# Side-chain changes in a minibinder against an HTH cro/C1-type domain protein

A phenylalanine is the lone aromatic residue in a site otherwise made largely of leucine, alanine and small polar side chains. This mostly helical surface belongs to the target, an HTH cro/C1-type domain-containing protein from a Chloroflexota bacterium.

Target sequence: MGVKRQLARPLGRGFPPDFPERLERFREASGLSWRSLATLLGVKPYRLREWRRGAVPNGQHLFALLTLAAALGLRDGVLMQPERDLRRGGGLDRRD

Starting 94-residue minibinder: SNEEERQRRKRILRKQIRGARRLIGELLKQFQEILRRIRAVSEAIGSGKASGEELARLEAELGRLMEQLKAALRPFLAEMRYLSRLEEQLAALD

Structure prediction before any mutation:
């Protein structure tokens, strides 16, 4: 049972079910082509297509994606969306 | 002739594409090395074993590495855009 197991559980288990939508928005906001993104993450293009269809990235790839997004200022509010991941009563604290 | 000129332009573009791909590979290695270092520091922070000055040092190192990663992105993305332009130019000669 590794970190990847936790991220690879059914999409409703702590991994956002709208991750494919978040990935699309991240790519658009970053200005990266899908080719550039695949290259930076060290994955083949088919891997990105699978994520866009609902596959869950492994922990190594997710770490790289989140780190890249942080470097571009696109982690919070694009890939990480606490309101959509839902906590009652706390959703108005978004600054970003 | 027009065909001879077209073939000359193709040869030049193919050479430029090979060079761009080589440089992209070098830039990618640099980017991925910085990512590896970020992962190591992030894992040290997340272990919960560091506190006080040790934790502050790790957090400062993470900040430096994130700036290095951002700086490494700029030339990589520029070269990827250049490669795409060259490929479009080559395709247009068909």
């Amino acid at each position: 049972m590794g970190v990847k197991r936790q991220l690879a559980r059914p999409l409703g288990r702590g991994f956002p079910p709208d991750f494919p939508e978040r990935l699309e928005r991240f790519r658009e906001a970053s200005g990266l082509s899908w080719r550039s993104l695949a290259t930076l993450l060290g994955v083949k293009p088919y891997r990105l297509r699978e994520w866009r269809r609902g596959a869950v990235p492994n922990g190594q790839h997710l770490f790289a994606l989140l780190t890249l997004a942080a470097a571009l200022g696109l982690r919070d509010g694009v890939l990480m969306q606490p309101e959509r991941d839902l906590r009652r009563g706390g959703g108005l604290d978004r600054r970003d | 002739s027009n065909e001879e000129e077209r073939q000359r332009r193709k040869r030049i573009l193919r050479k430029q594409i090979r060079g761009a791909r080589r440089l992209i590979g070098e830039l990618l290695k640099q980017f991925q090395e910085i990512l590896r270092r970020i992962r190591a520091v992030s894992e040290a922070i997340g272990s919960g074993k560091a506190s006080g000055e040790e934790l502050a040092r790790l957090e400062a190192e993470l900040g430096r590495l994130m700036e290095q990663l951002k700086a490494a992105l700029r030339p990589f993305l520029a070269e990827m855009r250049y490669l795409s332009r060259l490929e479009e130019q080559l395709a247009a000669l068909d």

All structures and changes in binding described here were computed, and none was measured.

The starting binder met the target with two helices. Helix 1 ran from target Arg35 and Thr39 toward Gln60 and Phe63, while helix 2 ran back from target Thr67 and Ala71 toward Ser36 and Arg35. Each round changed the best design so far, called the parent, and was compared with it.

## Round 1. Leu28 to Glu and Glu87 to Thr

Modelling Leu28 to Glu with Glu87 to Thr suggested much poorer binding to the target. In the parent, Leu28 on helix 1 rested against target Thr39, and Glu87 on helix 2 formed a salt bridge with target Arg35. The variant could not be placed reliably on the target. Either charging a nonpolar contact or removing the ion pair could have been responsible.

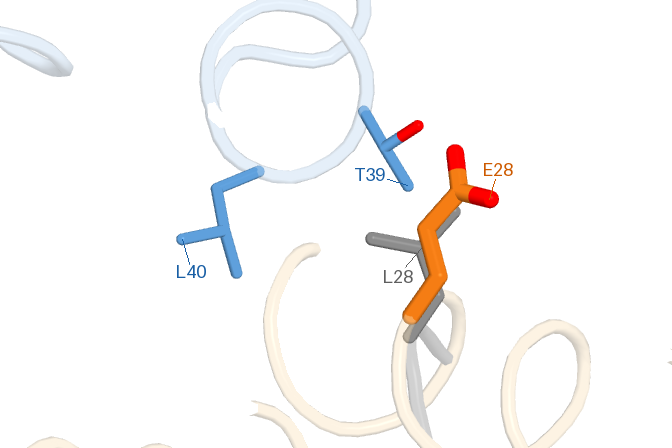
Binder Leu28 to Glu, with the old side chain in gray, the new one in orange, and target Thr39 and Leu40 in blue. The close-ups each come from a single predicted structure, whose polar contacts are dashed; the text counts only contacts that most of the models share.

## Round 2. Met80 to Val

For the binder in complex with the target, Met80 to Val was predicted to be a strongly affinity-reducing change. Met80 on helix 2 had lain against target Arg35 and Ser36, and no dependable complex emerged with valine. A short, branched, nonpolar side chain may have lost methionine's reach while offering these polar neighbours nothing in return.

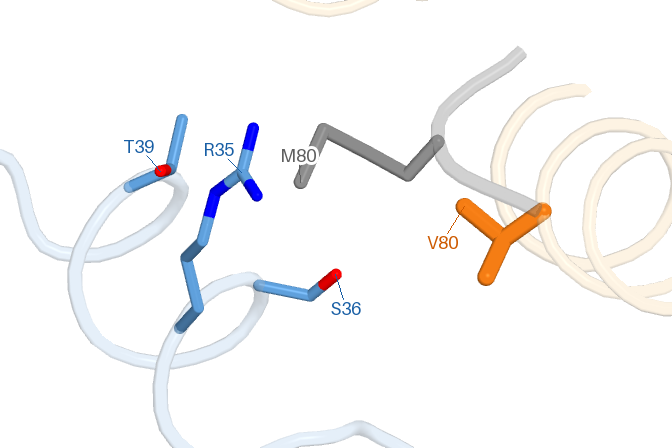
Binder Met80 to Val beside target Arg35, Ser36 and Thr39.

## Round 3. Phe76 to Arg and Glu87 to Gln

With Phe76 changed to Arg and Glu87 to Gln, predicted binding was far worse. Phe76 on helix 2 had covered target Thr39 and Leu40, a patch probably ill suited to a charged group, and glutamine could not preserve the salt bridge to target Arg35. The variant's binding mode was uncertain, and the two effects could not be separated.

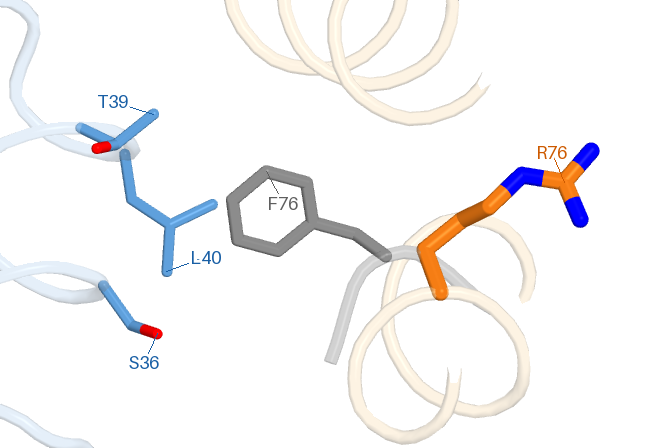
Binder Phe76 to Arg, overlaid on the parent's pose, with target Ser36, Thr39 and Leu40.

## Round 4. Ile38 to Leu

The computed effect of Ile38 to Leu on binding was detrimental. Isoleucine on helix 1 touched target Phe63 and Thr67, whereas leucine kept only Phe63. Binder Met66 also lost contact with target Ala70, and binder Arg21 moved away from the like-charged target Arg35. Since leucine and isoleucine are isomers, the position of the branch appeared to matter for the fit.

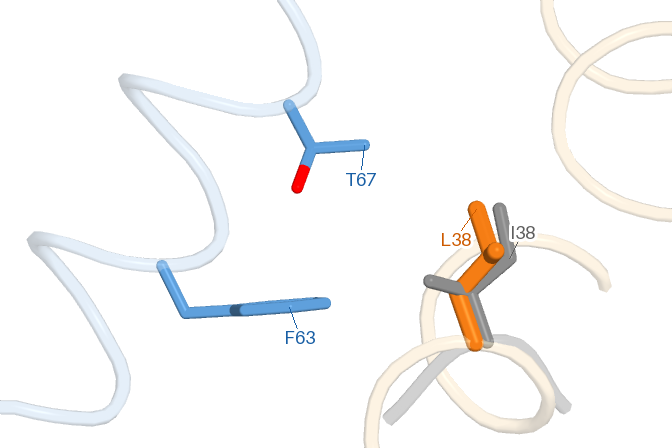
Binder Ile38 to Leu near target Phe63 and Thr67, with the parent overlaid on the variant's pose.

## Round 5. Glu87 to Val

Evaluating Glu87 to Val suggested far weaker binding in the model. Valine could not replace the salt bridge with target Arg35, and the variant had no well-defined placement. This single change implied that the parent depended on the glutamate, whose loss may also have contributed in rounds 1 and 3.

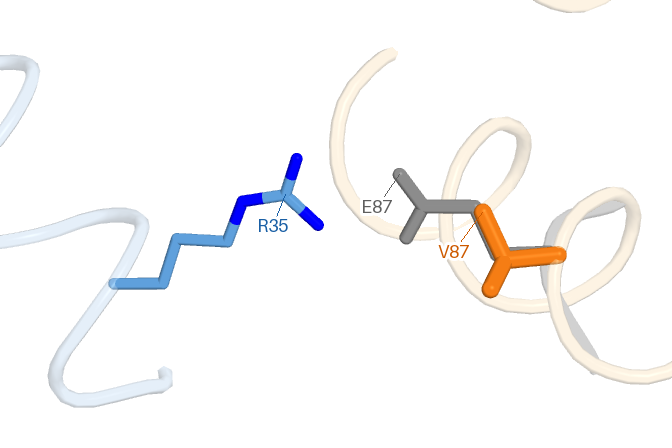
Binder Glu87 to Val, overlaid on the parent's pose, with target Arg35.

## Round 6. Met80 to His

In the modelled complex, Met80 to His was an affinity-reducing change. Histidine stayed against target Arg35 and exchanged packing on target Ser36 for a hydrogen bond, while binder Arg21 no longer sat near Arg35. The hydrogen bond was evidently not enough, perhaps because the rigid ring fitted this spot less well than a flexible chain.

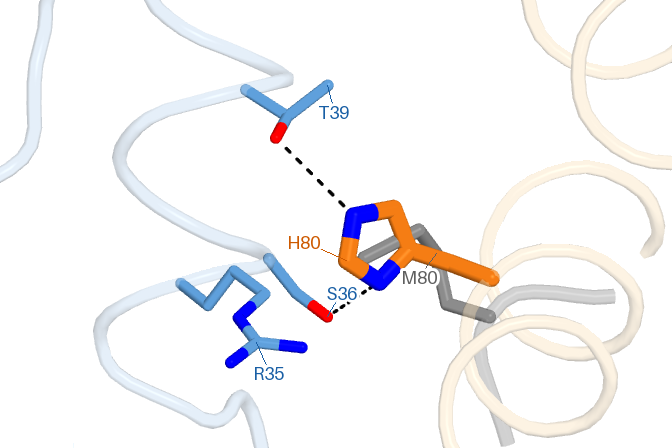
Binder Met80 to His beside target Arg35, Ser36 and Thr39.

## Round 7. Met66 to Asp

With Met66 changed to Asp, binding was expected to be much worse. Met66 on helix 2 had stretched across target Thr67, Ala70 and Ala71, a surface rich in methyl groups. No trustworthy arrangement was obtained for the variant, but a short carboxylate would probably cover this patch poorly and be costly to strip of water.

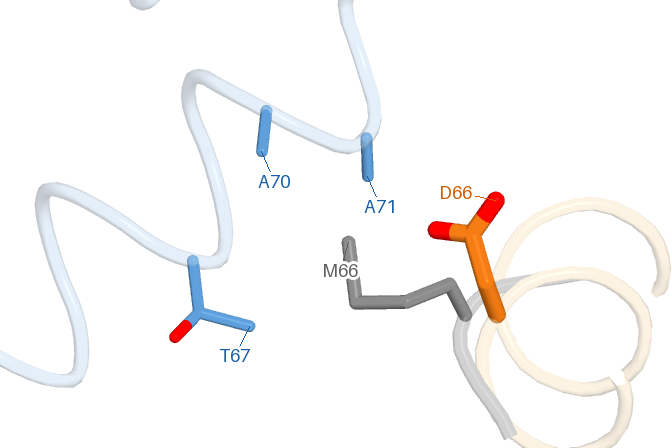
Binder Met66 to Asp, overlaid on the parent's pose, with target Thr67, Ala70 and Ala71.

## Round 8. Phe31 to Leu and Ser84 to Tyr

The predicted effect of Phe31 to Leu with Ser84 to Tyr was severely detrimental. Phe31 on helix 1 had sat against target Leu40 and Leu68, while Ser84 on helix 2 only grazed target Arg35. Without a reliable variant complex, reduced hydrophobic contact and crowding by tyrosine both remained possible causes.

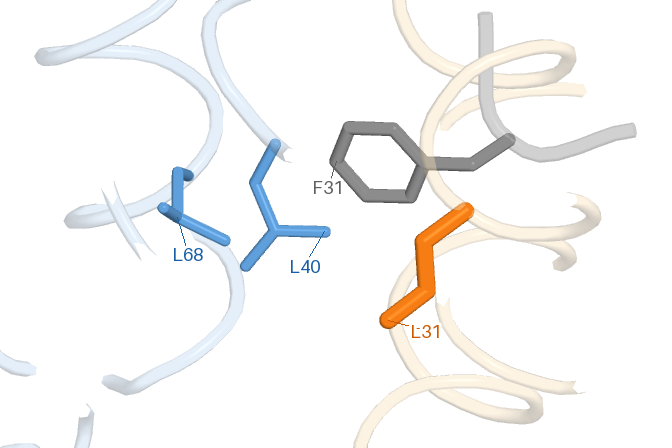
Binder Phe31 to Leu with target Leu40 and Leu68.

## Round 9. Leu69 to Phe and Leu77 to His

Modelling Leu69 to Phe with Leu77 to His pointed to much poorer binding. These helix 2 leucines had contacted target Thr67 and Leu32, respectively, and the variant's contacts could not be established. Extra bulk at position 69 or polarity at position 77 might have disturbed the packing.

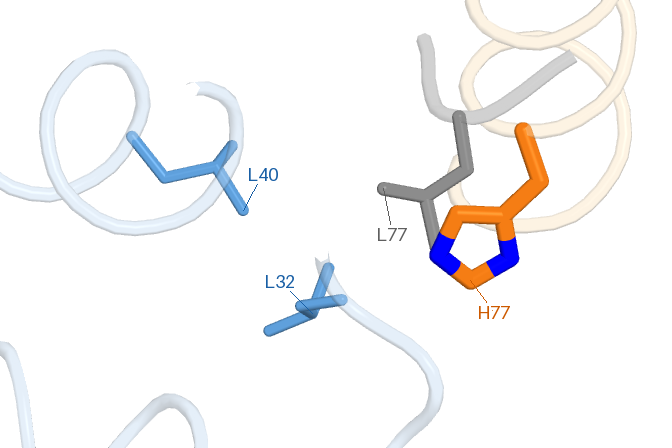
Binder Leu77 to His, overlaid on the parent's pose, with target Leu32 and Leu40.

## Round 10. Met66 to Val

Met66 to Val was computed to be a sharply affinity-reducing change. The contacts with target Thr67, Ala70 and Ala71 gave way to an uncertain binding mode, as they had with aspartate. Because valine is nonpolar, the two rounds together suggested that position 66 needed length and that hydrophobicity alone was insufficient.

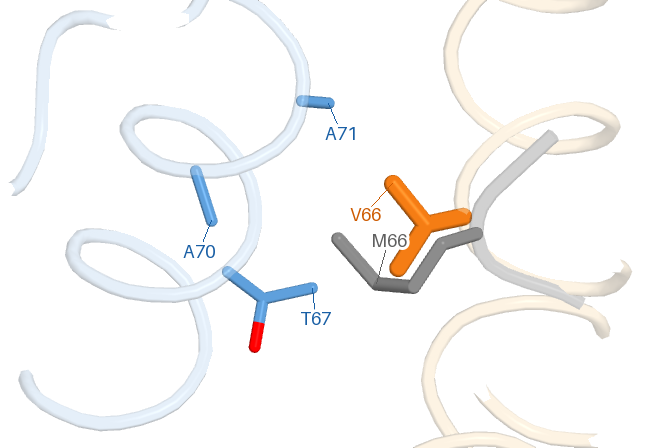
Binder Met66 to Val with target Thr67, Ala70 and Ala71.

## Round 11. Phe31 to Ile and Leu83 to Asp

With Phe31 changed to Ile and Leu83 to Asp, predicted binding was worse. Ile31 retained target Leu40 but not Leu68, and Asp83 gave up leucine's marginal contact with target Arg35. Binder Leu69 gained target Ala71, but Leu35 lost target Ala64 and the Glu87 salt bridge disappeared. The shorter reach at position 31 was a plausible cause, although it was not tested alone.

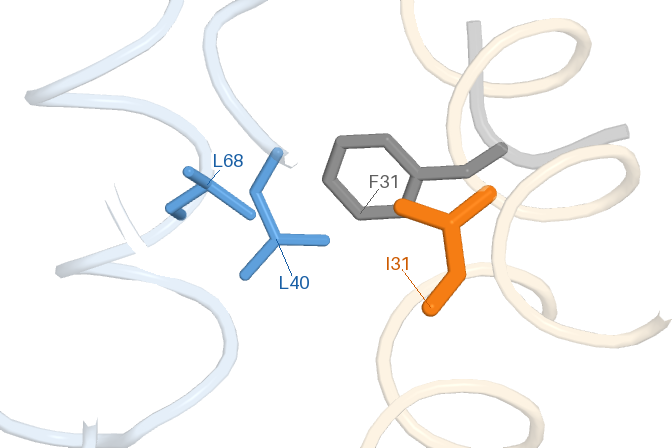
Binder Phe31 to Ile with target Leu40 and Leu68.

## Round 12. Phe31 to Leu and Ile38 to Phe

The effect of Phe31 to Leu with Ile38 to Phe on modelled binding was highly unfavorable. The pair removed a ring facing target Leu40 and Leu68 and added one facing target Phe63 and Thr67, and no credible complex resulted. Every replacement of Phe31 had fared poorly, though always alongside another change.

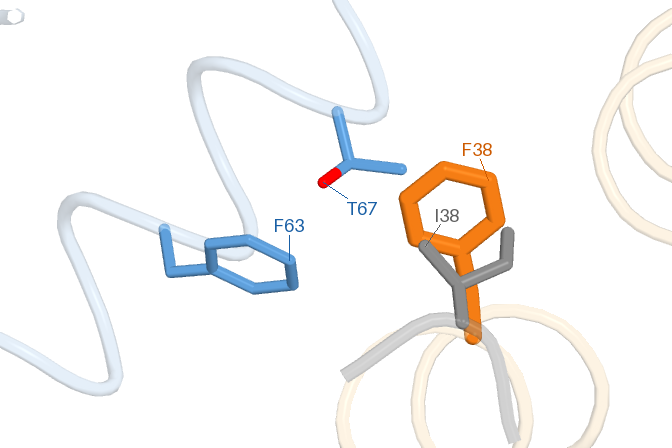
Binder Ile38 to Phe with target Phe63 and Thr67.

## Round 13. Phe76 to Met

Modelling Phe76 to Met suggested essentially unchanged binding. Methionine kept target Leu40 and lost Thr39. Binder Met80 also reached Leu40, while Leu35 lost target Ala64 and Met66 lost target Thr67. A large nonpolar side chain therefore seemed adequate without being aromatic, but the parent was retained.

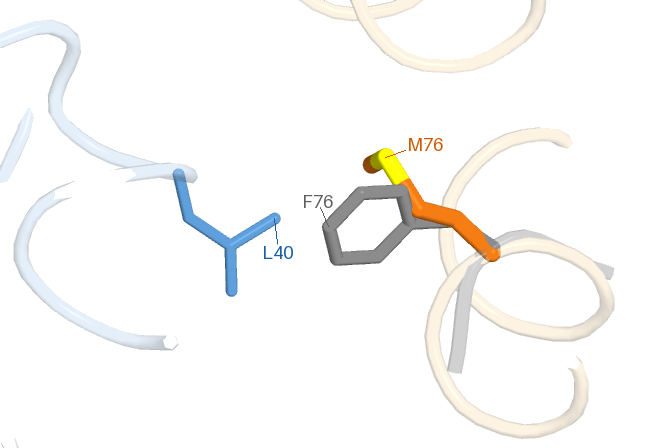
Binder Phe76 to Met near target Leu40, with the parent overlaid on the variant's pose.

## Round 14. Gln32 to Ser

For the bound minibinder, Gln32 to Ser was predicted to reduce affinity greatly. Gln32 on helix 1 had only brushed target Thr39, Leu40 and Gly42, yet the serine variant could not be positioned with confidence. Such light contacts did not explain the size of the loss.

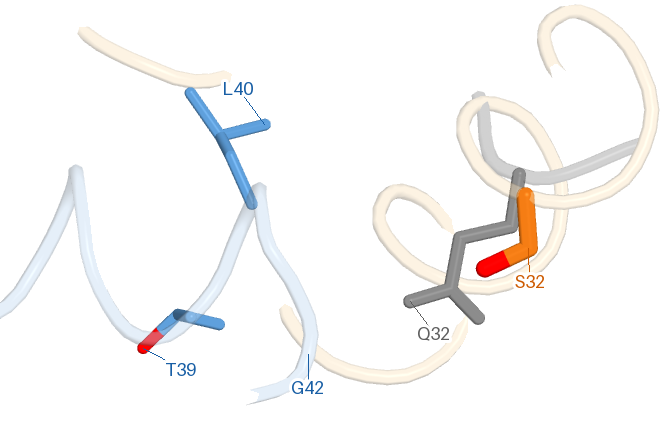
Binder Gln32 to Ser, overlaid on the parent's pose, with target Thr39, Leu40 and Gly42.

## Round 15. Met80 to Asp

With Met80 changed to Asp, predicted binding was far better, and the variant became the parent. Packing against target Arg35 and Ser36 gave way to a hydrogen bond with Ser36, while binder Met66 lost target Thr67 and Phe76 lost target Thr39. Histidine had also bonded to Ser36, so the advantage probably lay in aspartate's compact shape or negative charge. The nearby Arg35 might favor that charge, although no salt bridge to Asp80 was seen.

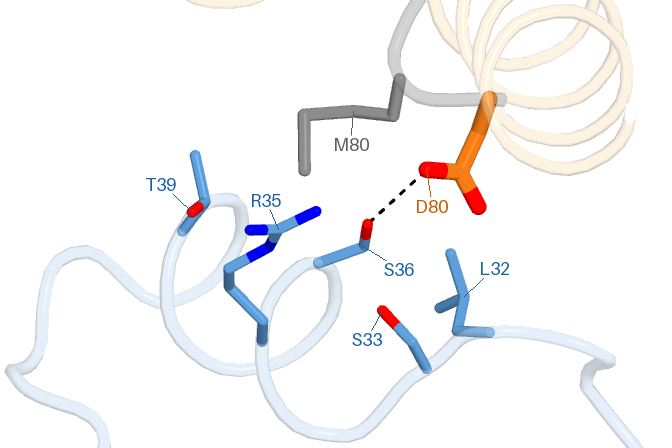
Binder Met80 to Asp with target Leu32, Ser33, Arg35, Ser36 and Thr39.

## Round 16. Leu28 to Ala and Glu88 to Ala

The computed effect of Leu28 to Ala with Glu88 to Ala was favorable, and both were carried forward with Asp80. In the parent, Leu28 touched target Thr39 and Leu40, whereas alanine kept only Thr39. Position 88 made no persistent contact in either form. Binder Gln32 gained a hydrogen bond to the Thr39 backbone, and Phe76 gained target Leu32 and Ser36. A smaller residue 28 may have let its neighbours settle closer, but neither change was isolated.

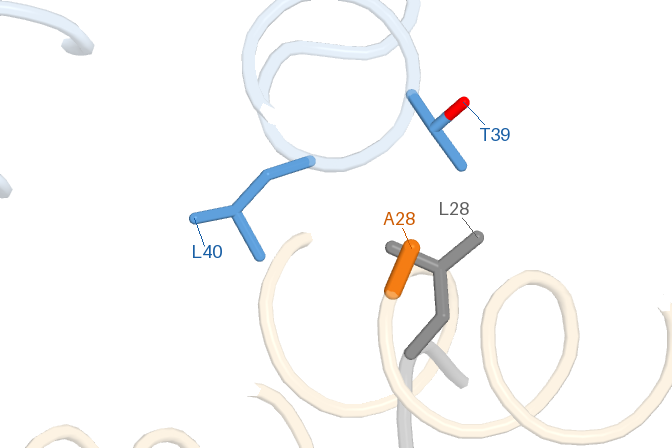
Binder Leu28 to Ala with target Thr39 and Leu40.

## Round 17. Leu35 to Trp and Asp80 to Glu

Modelling Leu35 to Trp with Asp80 to Glu indicated much poorer binding. Tryptophan on helix 1 kept leucine's contacts with target Ala64 and Thr67 and added Gln60 and Phe63. Glu80 still hydrogen-bonded to target Ser36 and also pressed against it. The added contacts did not explain the result, though either larger side chain may have strained the fit.

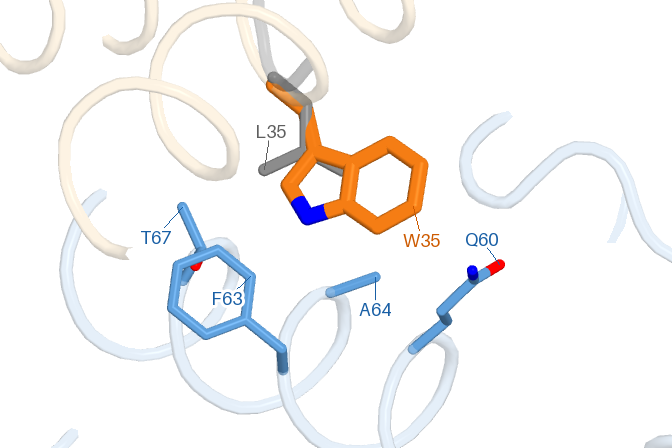
Binder Leu35 to Trp with target Gln60, Phe63, Ala64 and Thr67.

## Round 18. Leu83 to Asp

In the predicted complex, Leu83 to Asp was a roughly affinity-neutral change, and it was not kept. Neither residue touched the target consistently. Binder Asp80 gained hydrogen bonds to the side chain and backbone of target Ser33, and Arg21 met target Arg35, without evident benefit. This tolerance pointed toward Phe31 to Ile as the liability in round 11, albeit in a different parent.

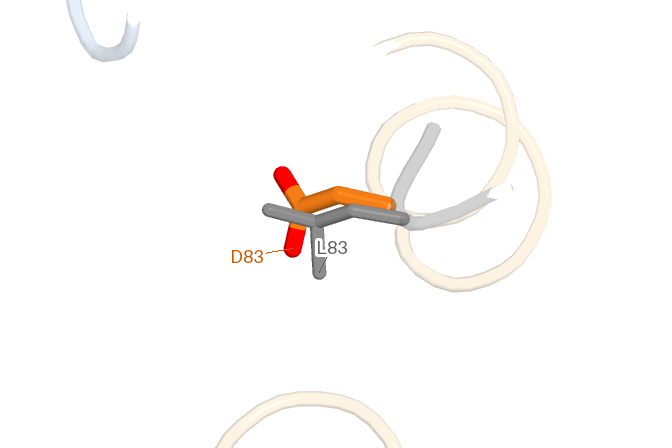
Binder Leu83 to Asp, with no target residue near enough to be drawn.

## Round 19. Gly25 to Leu and Leu73 to Ile

With Gly25 changed to Leu and Leu73 to Ile, predicted binding was largely unaffected, and the parent stood. Position 25 on helix 1 still only skimmed target Thr39. Ile73 on helix 2 held target Leu68 and Leu72 but lost Leu40, while binder Gln32 gained target Leu41. Enough hydrophobic contact apparently remained, though the changes could also have offset each other.

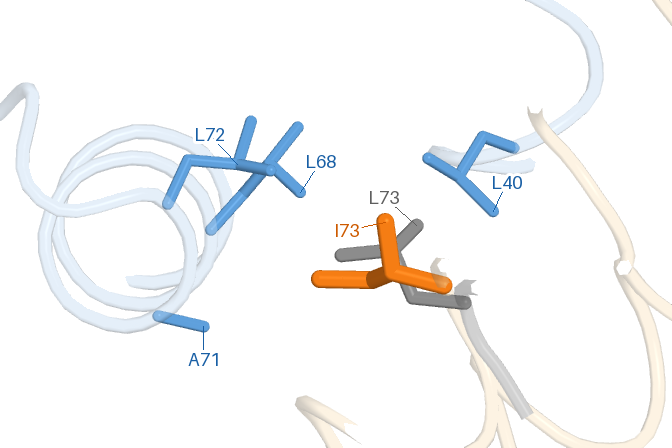
Binder Leu73 to Ile with target Leu40, Leu68, Ala71 and Leu72.

## The final design and what the target favors

The best design came from round 16 and carried Leu28 to Ala, Met80 to Asp and Glu88 to Ala. It was predicted to bind far better than the start, with a confidently modelled interface.

Final sequence: SNEEERQRRKRILRKQIRGARRLIGELAKQFQEILRRIRAVSEAIGSGKASGEELARLEAELGRLMEQLKAALRPFLAEDRYLSRLEAQLAALD

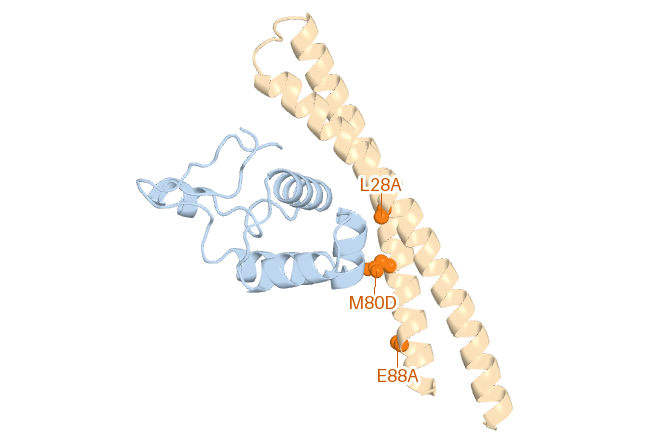
The final complex, with the target in pale blue, the binder in pale orange, and the side chains that differ from the start as orange spheres.

The predictions favored a closely fitted nonpolar core. On binder helix 1, this meant Phe31 spanning target Leu40 and Leu68, Leu35 over target Ala64 and Thr67, and Ile38 against target Phe63 and Thr67. On helix 2, it meant a long Met66 across target Thr67 and Ala71, with hydrophobic residues at 73, 76 and 77 covering target Leu32, Leu40, Leu68 and Leu72. Methionine was tolerated at 76, as was isoleucine at 73 in a paired change.

Around that core, the predictions most clearly favored aspartate at binder position 80, bonded to target Ser36. They also favored keeping Gln32, which in the final design bonded to the backbone of target Thr39 and Leu40, and taking the alanines at 28 and 88 together. Glu87 mattered in the starting design, although its salt bridge was not among the final contacts. Binder Arg39 bonded to target Gln60 and joined Ser42 against target Phe63, but neither was varied.

The single changes to avoid, by these predictions, were shorter side chains at binder positions 32 and 66, leucine at 38, valine or histidine at 80, and valine at 87. Paired changes also argued, less directly, against shrinking Phe31 or adding charge or bulky rings to the core.